Sequence changes in a nanobody against a HicA family toxin

The starting design is a 123-residue nanobody (VHH) modelled against the strands and a neighbouring helix of its target, a HicA family addiction module toxin from the Terrabacteria group.

Target sequence: MKYKTLVARVRKAAKAKDVPFEMRRQKGSHQVWTCGATPVTIPKHKEINEITAESICKALETELGEKWWR

Starting nanobody: QVQLVESGGGLVQPGGSLRLSCAASGFTYDKTLDTWVRQAPGKGPEWIATIEKDGDLLYDDSTKGRFTISRDNAKNTLYLQMTSLKPEDTALYYCAKEVGEPLPGKERQTYYRGPGTQVTVSS

Here is the predicted structure of the unmutated complex.
């Protein structure tokens, strides 16, 4: 999955839930974001491994809803 | 079998202090991303602070200067020192951990969350 696609999906879903989605810090290619109260590490690569992308989406279910990215 | 258990909550008067603990067990990695979160009744969850895997600290502006996150790797315990407590700090406080398993060509990120400890600030 492309980095831009993942971030755009989270941003859209967060906006629909009126939940903030903010980048807190970047070190090299690793970014710490918060979605509501849930922090996630997002690697800023052109392509993100699908296992990594799914783990990020699953971590955000408490903010964005069960299976929100499907 | 990763477990996170928070403690140290309770009833405190405005202006008071509390230290929350989050004891972790059931994993072998010591470089984790550790976070404190709170949720007040009728409100969405609120991020407080994070310790990054390299030890750098990140704080939300709303509690900056009053709350301090720290970690004792020898005790496998995360702390939140809270001072100058206000009624609006009343919430359920819980910890979360992100653990990355390094694999060739990919990384699996696993997230854990504790059940929380209640903090009530009232006169």
């Amino acid at each position: 999955m492309k980095y831009k696609t993942l971030v755009a999906r989270v941003r859209k879903a967060a906006k629909a839930k009126d939940v903030p989605f903010e980048m807190r810090r970047q070190k090299g290619s690793h970014q710490v974001w918060t979605c509501g109260a849930t922090p996630v590490t997002i690697p800023k690569h052109k392509e993100i491994n699908e296992i990594t992308a799914e783990s990020i989406c699953k971590a955000l279910e408490t903010e964005l809803g069960e299976k929100w990215w499907r | 079998q990763v477990q996170l258990v928070e403690s140290g909550g309770g009833l405190v008067q405005p202006g008071g202090s509390l230290r929350l603990s989050c004891a972790a067990s059931g994993f072998t990695y010591d470089k984790t991303l550790d976070t404190w979160v709170r949720q007040a009744p009728g409100k969405g969850p609120e991020w407080i602070a994070t310790i990054e895997k390299d030890g750098d600290l990140l704080y939300d502006d709303s509690t900056k200067g009053r709350f301090t996150i720290s970690r004792d790797n020898a005790k496998n315990t995360l702390y939140l020192q809270m001072t100058s407590l206000k009624p609006e700090d009343t919430a359920l406080y819980y910890c979360a951990k992100e653990v990355g398993e390094p694999l060739p060509g990919k990384e699996r990120q696993t997230y854990y969350r504790g059940p929380g400890t209640q903090v009530t600030v009232s006169s």

Residues are numbered sequentially along each chain, without an antibody scheme. In CDR2, Glu52, Asp54 and Asp56 form salt bridges to a basic patch made by target Arg25 and Lys27, while Leu58 lies against target Arg25 and Val32. Leu33 and Thr35 of CDR1 cover target Pro39, and framework Trp47 rests on target Arg24, Thr34 and Ala37. CDR3 hydrogen-bonds to target Thr41 on a strand and reaches across to the helix bearing target Ile51, Thr52 and Ala59.

All structures and mutation effects here come from computational prediction, with nothing measured. Each round mutates the working design, meaning the best nanobody so far.

1. Lys53Tyr, in CDR2, is predicted to leave binding about the same. The lysine has no steady partner, and the tyrosine only grazes target Thr41. CDR3 gains contacts with target His30 and Thr41, but its Lys106 leaves target Asn49 and Ile51, so the changes may cancel. The starting design remains the working design.

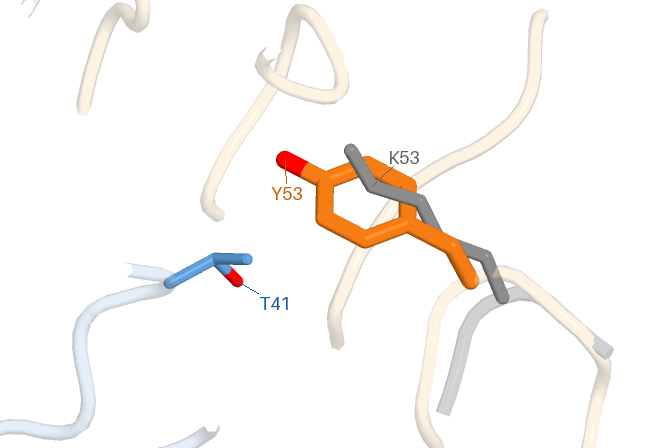
Lys53Tyr near target Thr41, with the old side chain in gray, the new one in orange and the target in blue. Only one of the repeated predictions is pictured each time, with dashes for its possible hydrogen bonds; the text goes by what most predictions agree on, which may be fewer bonds.

2. For Arg108Ser, in CDR3, the predicted effect is neutral. The arginine brushes target Ile51, whereas the serine sits against target Thr52. Meanwhile binder Lys106 loses its packing, and binder Glu107 its backbone hydrogen bond to target Thr52. The short side chain seems to trade some contacts for another, and Arg108 stays.

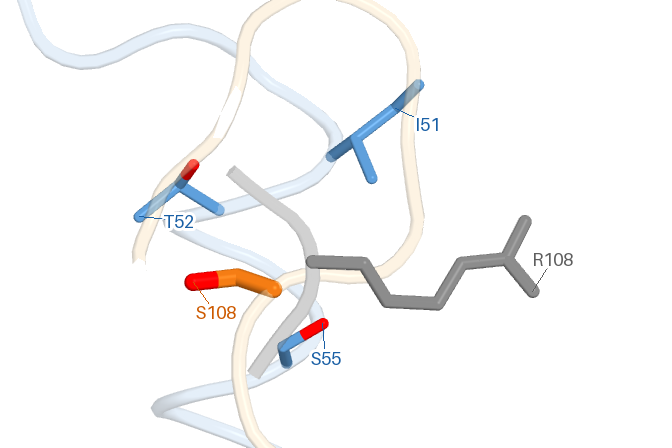
Arg108Ser beside target Ile51, Thr52 and Ser55.

3. Glu98Met, in CDR3, is predicted to strengthen binding greatly. The glutamate hydrogen-bonds to target Thr41, including its backbone, while methionine instead packs against target Val40 and Ala59, where strand meets helix. That surface is nonpolar, so it probably suits a flexible hydrophobic side chain better than a charge that must shed water. Binder Tyr111 gives up those same target residues, binder Gln109 adds contacts with target Thr41 and Ser55, and binder Glu52 gains a salt bridge to target Lys27. Met98 joins the working design.

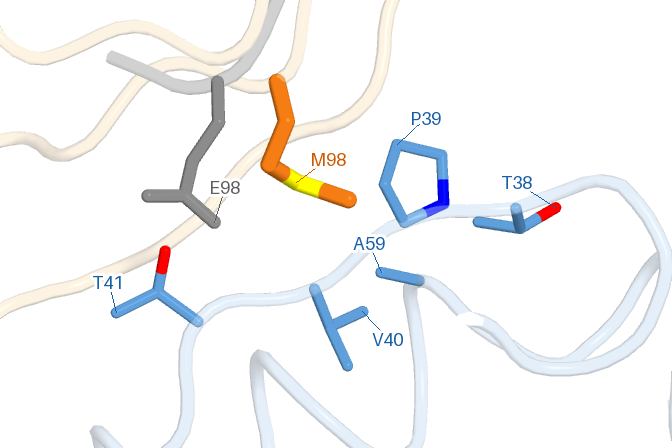
Glu98Met with target Thr38, Pro39, Val40, Thr41 and Ala59.

4. Leu58Gln + Lys106Thr, in CDR2 and CDR3, has a strongly negative predicted effect. In the working design, Leu58 lies across target Arg24, Arg25 and Val32. Glutamine keeps only the first, and the backbone hydrogen bond from binder Leu57 to target Arg25 disappears. Thr106 retains the packing on target Asn49 and Ile51 and adds hydrogen bonds to target Asn49 and Thr52, but these do not rescue the pair. This round alone cannot divide the blame, and neither mutation is kept.

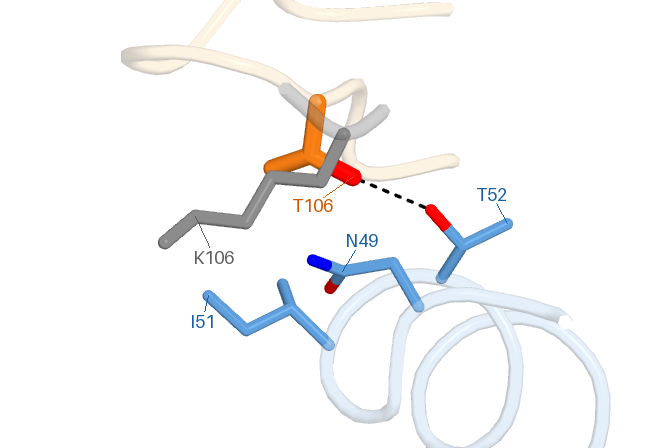
Lys106Thr beside target Asn49, Ile51 and Thr52.

5. Met98Gln is predicted to weaken binding sharply. Glutamine hydrogen-bonds to the backbone of target Pro39 but abandons the packing on target Val40 and Ala59. Since glutamine and methionine are similar in size, the comparison suggests that nonpolar character matters here, and that removing the original charge is not enough. Met98 stays.

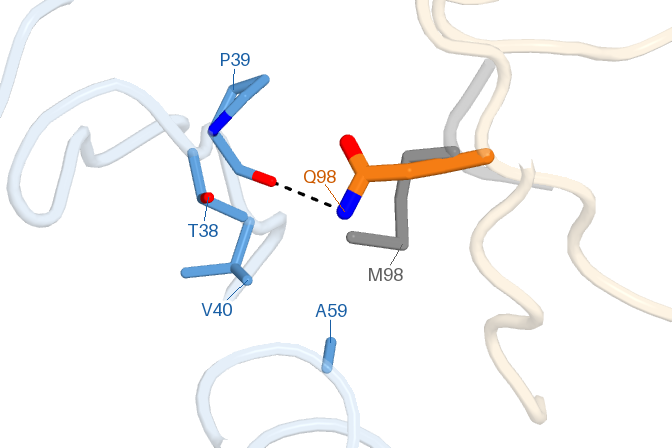
Met98Gln with target Thr38, Pro39, Val40 and Ala59.

6. With Leu58Glu + Tyr111Gln, predicted binding is much weaker. Glu58 forms a salt bridge to target Arg25 in place of leucine's broad packing. In CDR3, Tyr111 rests on target Thr38, whereas glutamine only skims target Thr38, Pro39 and Ala59. Both mutations remove nonpolar surface, so either could contribute, and the working design is unchanged.

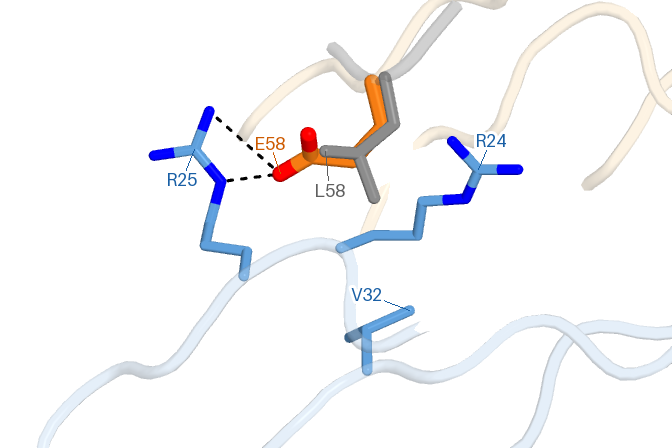
Leu58Glu facing target Arg24, Arg25 and Val32.

7. Leu58Gln on its own is predicted to impair binding severely. Glutamine still reaches target Arg24 and Arg25 but leaves target Val32. Binder Leu57 again loses its hydrogen bond, and binder Glu52 its salt bridge to target Lys27. This mutation is therefore enough to account for round 4, probably because an amide is a poor substitute for leucine against valine and the aliphatic stems of the arginines. Leu58 is retained.

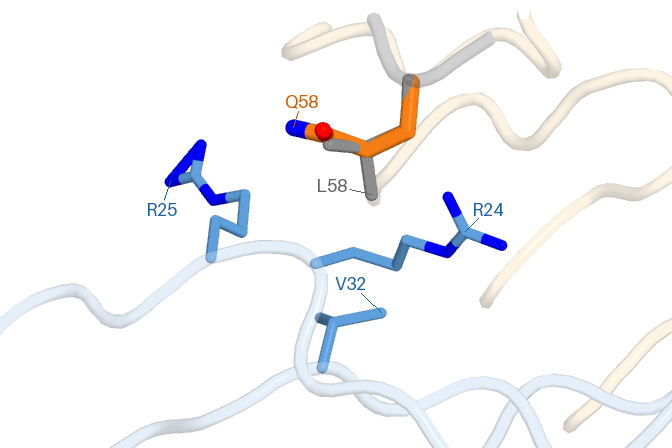
Leu58Gln with target Arg24, Arg25 and Val32.

8. The predicted effect of Arg108Gln + Tyr111Ser, both in CDR3, is strongly negative. Position 108 has only glancing contact with the target before and after. Ser111 loses the tyrosine's contact with target Thr38 and finds no replacement, while binder Met98 comes off target Ala59. The ring may help seat Met98, and the tolerance seen in round 2 points toward position 111, though the pair does not isolate it. Both mutations are dropped.

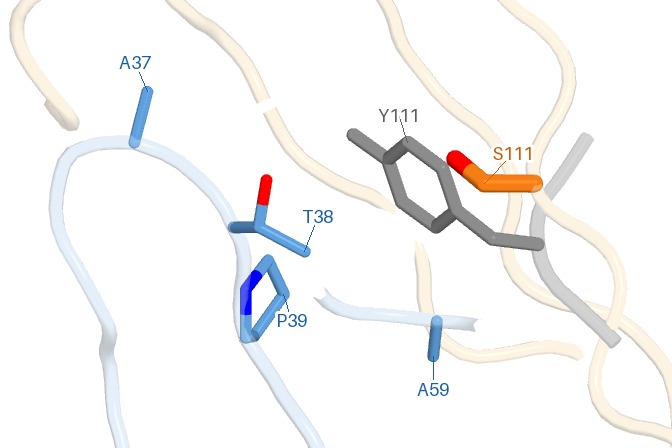
Tyr111Ser near target Ala37, Thr38, Pro39 and Ala59.

9. Thr35Ala + Leu58Glu is predicted to weaken binding by a wide margin. In CDR1, alanine keeps threonine's contact with target Pro39. Glu58 once more exchanges leucine's packing for a salt bridge to target Arg25. That exchange is the likelier cause: an acid looks attractive beside arginines, but charge pairing apparently cannot replace the hydrophobic cover. Neither mutation is carried forward.

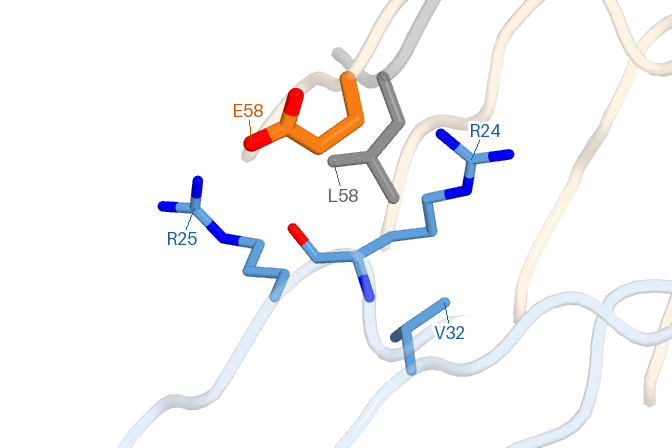
Leu58Glu alongside target Arg24, Arg25 and Val32.

10. Leu58Ser brings a large predicted loss of binding. Serine scarcely reaches target Arg25 and leaves target Arg24 and Val32 altogether, and the hydrogen bond from binder Leu57 goes too. Small polar, larger polar and acidic replacements all lose target Val32, which supports a need for nonpolar bulk here. The working design keeps Leu58.

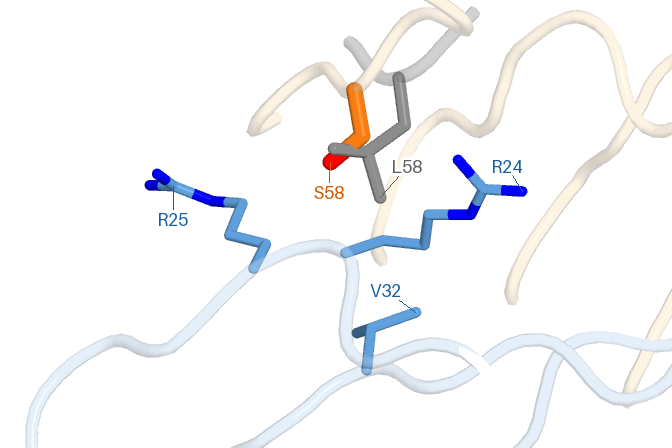
Leu58Ser with target Arg24, Arg25 and Val32.

11. Gly105Leu, in CDR3, is predicted to impair binding. Glycine lightly touches target Asn49, and leucine finds no steady partner. Its neighbours suffer as well, with binder Lys106 leaving target Ile51 and binder Glu107 losing its backbone hydrogen bond to target Thr52. Glycine allows backbone angles that other residues resist, so the mutation may disturb the loop's shape. Gly105 stays.

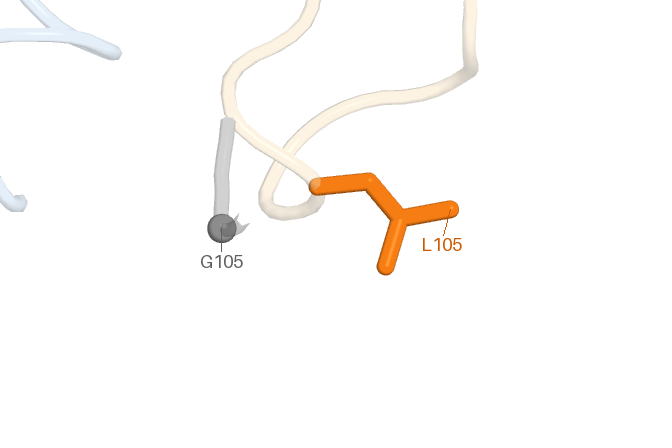
Gly105Leu, with the old binder laid onto the new pose.

12. Gly100Ile + Lys106Ala, both in CDR3, is predicted to improve binding. Ile100 makes light contact with target Thr41, where glycine has no steady contact. Ala106 packs on target Asn49 and Ile51 as lysine does, so the long charged side chain seems dispensable. The backbones of binder Gly105 and Glu107 gain hydrogen bonds to target Asn49 and Ser55, respectively, suggesting a better-seated loop, though neither mutation can be credited alone. The links from binder Glu52 to target Lys27 and binder Leu57 to target Arg25 vanish here too, so their loss need not signal a weaker design. Both mutations enter the working design.

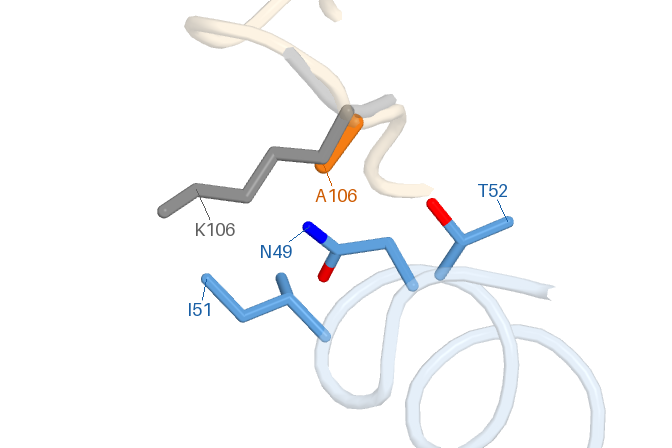
Lys106Ala beside target Asn49, Ile51 and Thr52.

13. For Met98Tyr + Ala106Thr, the predicted effect is large and negative. Met98 now rests on target Ala59, and tyrosine touches target Pro39 and Val40 as well. Thr106 adds hydrogen bonds to target Asn49 and Thr52. Yet the backbone hydrogen bonds gained in round 12 disappear, so extra bulk at either position may unseat the loop despite the added side-chain contacts. The pair is discarded.

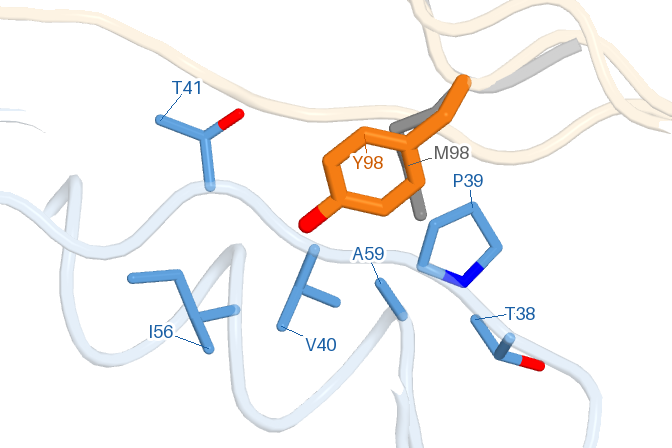
Met98Tyr among target Pro39, Val40, Thr41, Ile56 and Ala59.

14. Glu52Val + Lys53Tyr, in CDR2, has a positive predicted effect. Position 52 trades a salt bridge with target Arg25 for packing on target Val32, and binder Asp54 picks up the arginine. Tyr53 brushes target Arg25, His30 and Thr41, where lysine has no steady contact. The loop thus appears to gain hydrophobic cover while keeping its charge pairing. Lys53Tyr is neutral in round 1, which hints at Val52 or the combination, but the background differs. Both are carried forward.

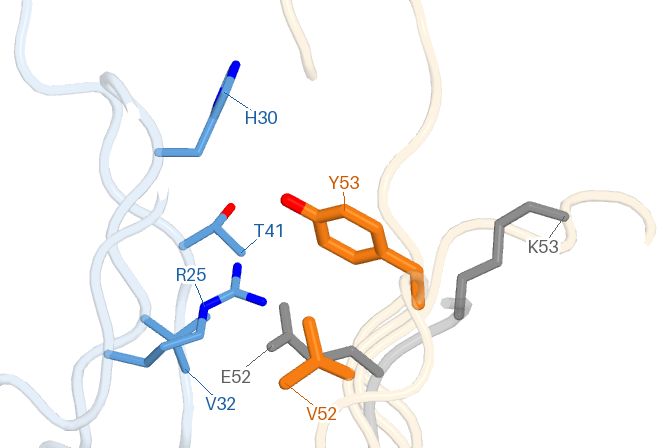
Glu52Val + Lys53Tyr with target Arg25, His30, Val32 and Thr41.

15. Met98Ile + Glu107Gln leaves predicted binding essentially unchanged. Isoleucine lies on target Pro39 instead of target Ala59, so the contact remains nonpolar. Position 107 holds target Thr52 and Ser55 through its backbone both before and after, which may explain why removing its charge is tolerated. The working design keeps Met98 and Glu107.

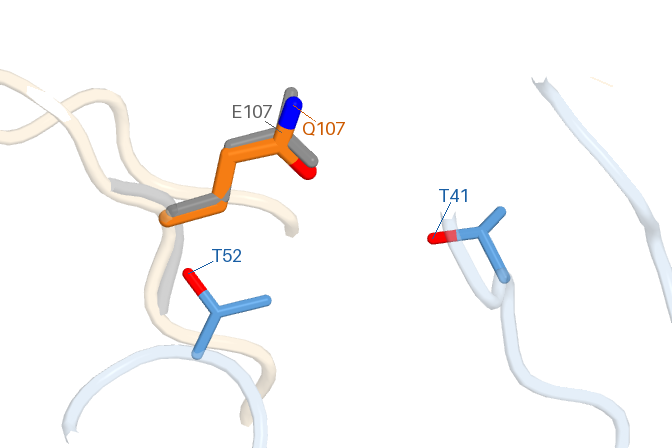
Glu107Gln near target Thr41 and Thr52.

16. Thr35Leu + Arg108Leu is predicted to make little difference to binding. Leu35 covers target Pro39 just as threonine does. Arg108 now lies against target Ser55, whereas leucine merely grazes target Ile51 and Ser55, and binder Glu107 loses its hydrogen bond to that serine. Added hydrophobicity brings no evident new packing, and neither mutation is kept.

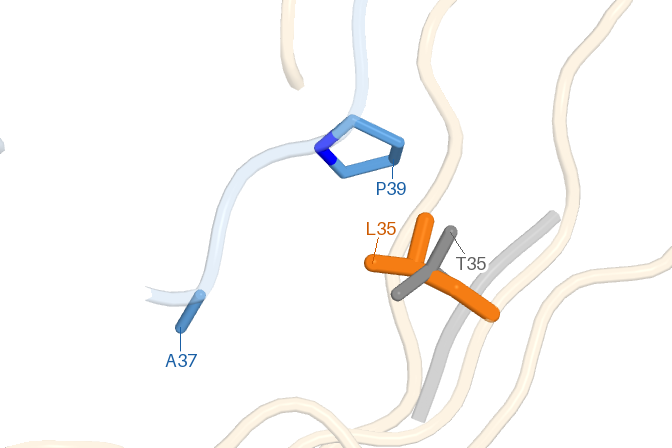
Thr35Leu beside target Ala37 and Pro39.

The best design overall is the one from round 14, carrying Glu52Val + Lys53Tyr + Glu98Met + Gly100Ile + Lys106Ala. It is predicted to bind far better than the start, and its interface is modelled with confidence.

Final nanobody: QVQLVESGGGLVQPGGSLRLSCAASGFTYDKTLDTWVRQAPGKGPEWIATIVYDGDLLYDDSTKGRFTISRDNAKNTLYLQMTSLKPEDTALYYCAKMVIEPLPGAERQTYYRGPGTQVTVSS

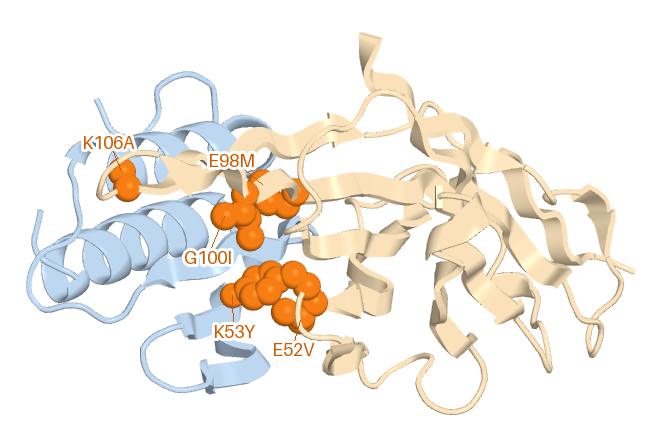
The whole final complex, with the target pale blue, the binder pale orange and side chains that differ from the start as orange spheres.

Against this target, the predictions favor medium-sized hydrophobic side chains at binder positions 58 and 98, the best-supported anchors. Leu58 covers target Val32 and Arg25, and Met98 meets the nonpolar surface around target Ala59, with isoleucine tolerated in a paired change. Around them, the favored design has Val52 on target Val32, Ile100 on target Thr41, Tyr111 on target Thr38, and Asp54 and Asp56 paired with target Arg25 and Lys27. Binder Leu33, Trp47 and Gln109 also carry the interface, though they and the aspartates are untested by mutation.

Along the target helix and the loop before it, the predictions favor a CDR3 that hydrogen-bonds through its backbone, with glycine at 105 and alanine at 106. Binder positions 35 and 108 look fairly permissive. The changes to avoid are polar or acidic residues at 58 and 98, leucine at 105 and, on the evidence of paired mutations only, polar replacements for the Tyr111 ring and Tyr98 together with Thr106. At the anchors, a new hydrogen bond or salt bridge is not predicted to repay lost hydrophobic packing.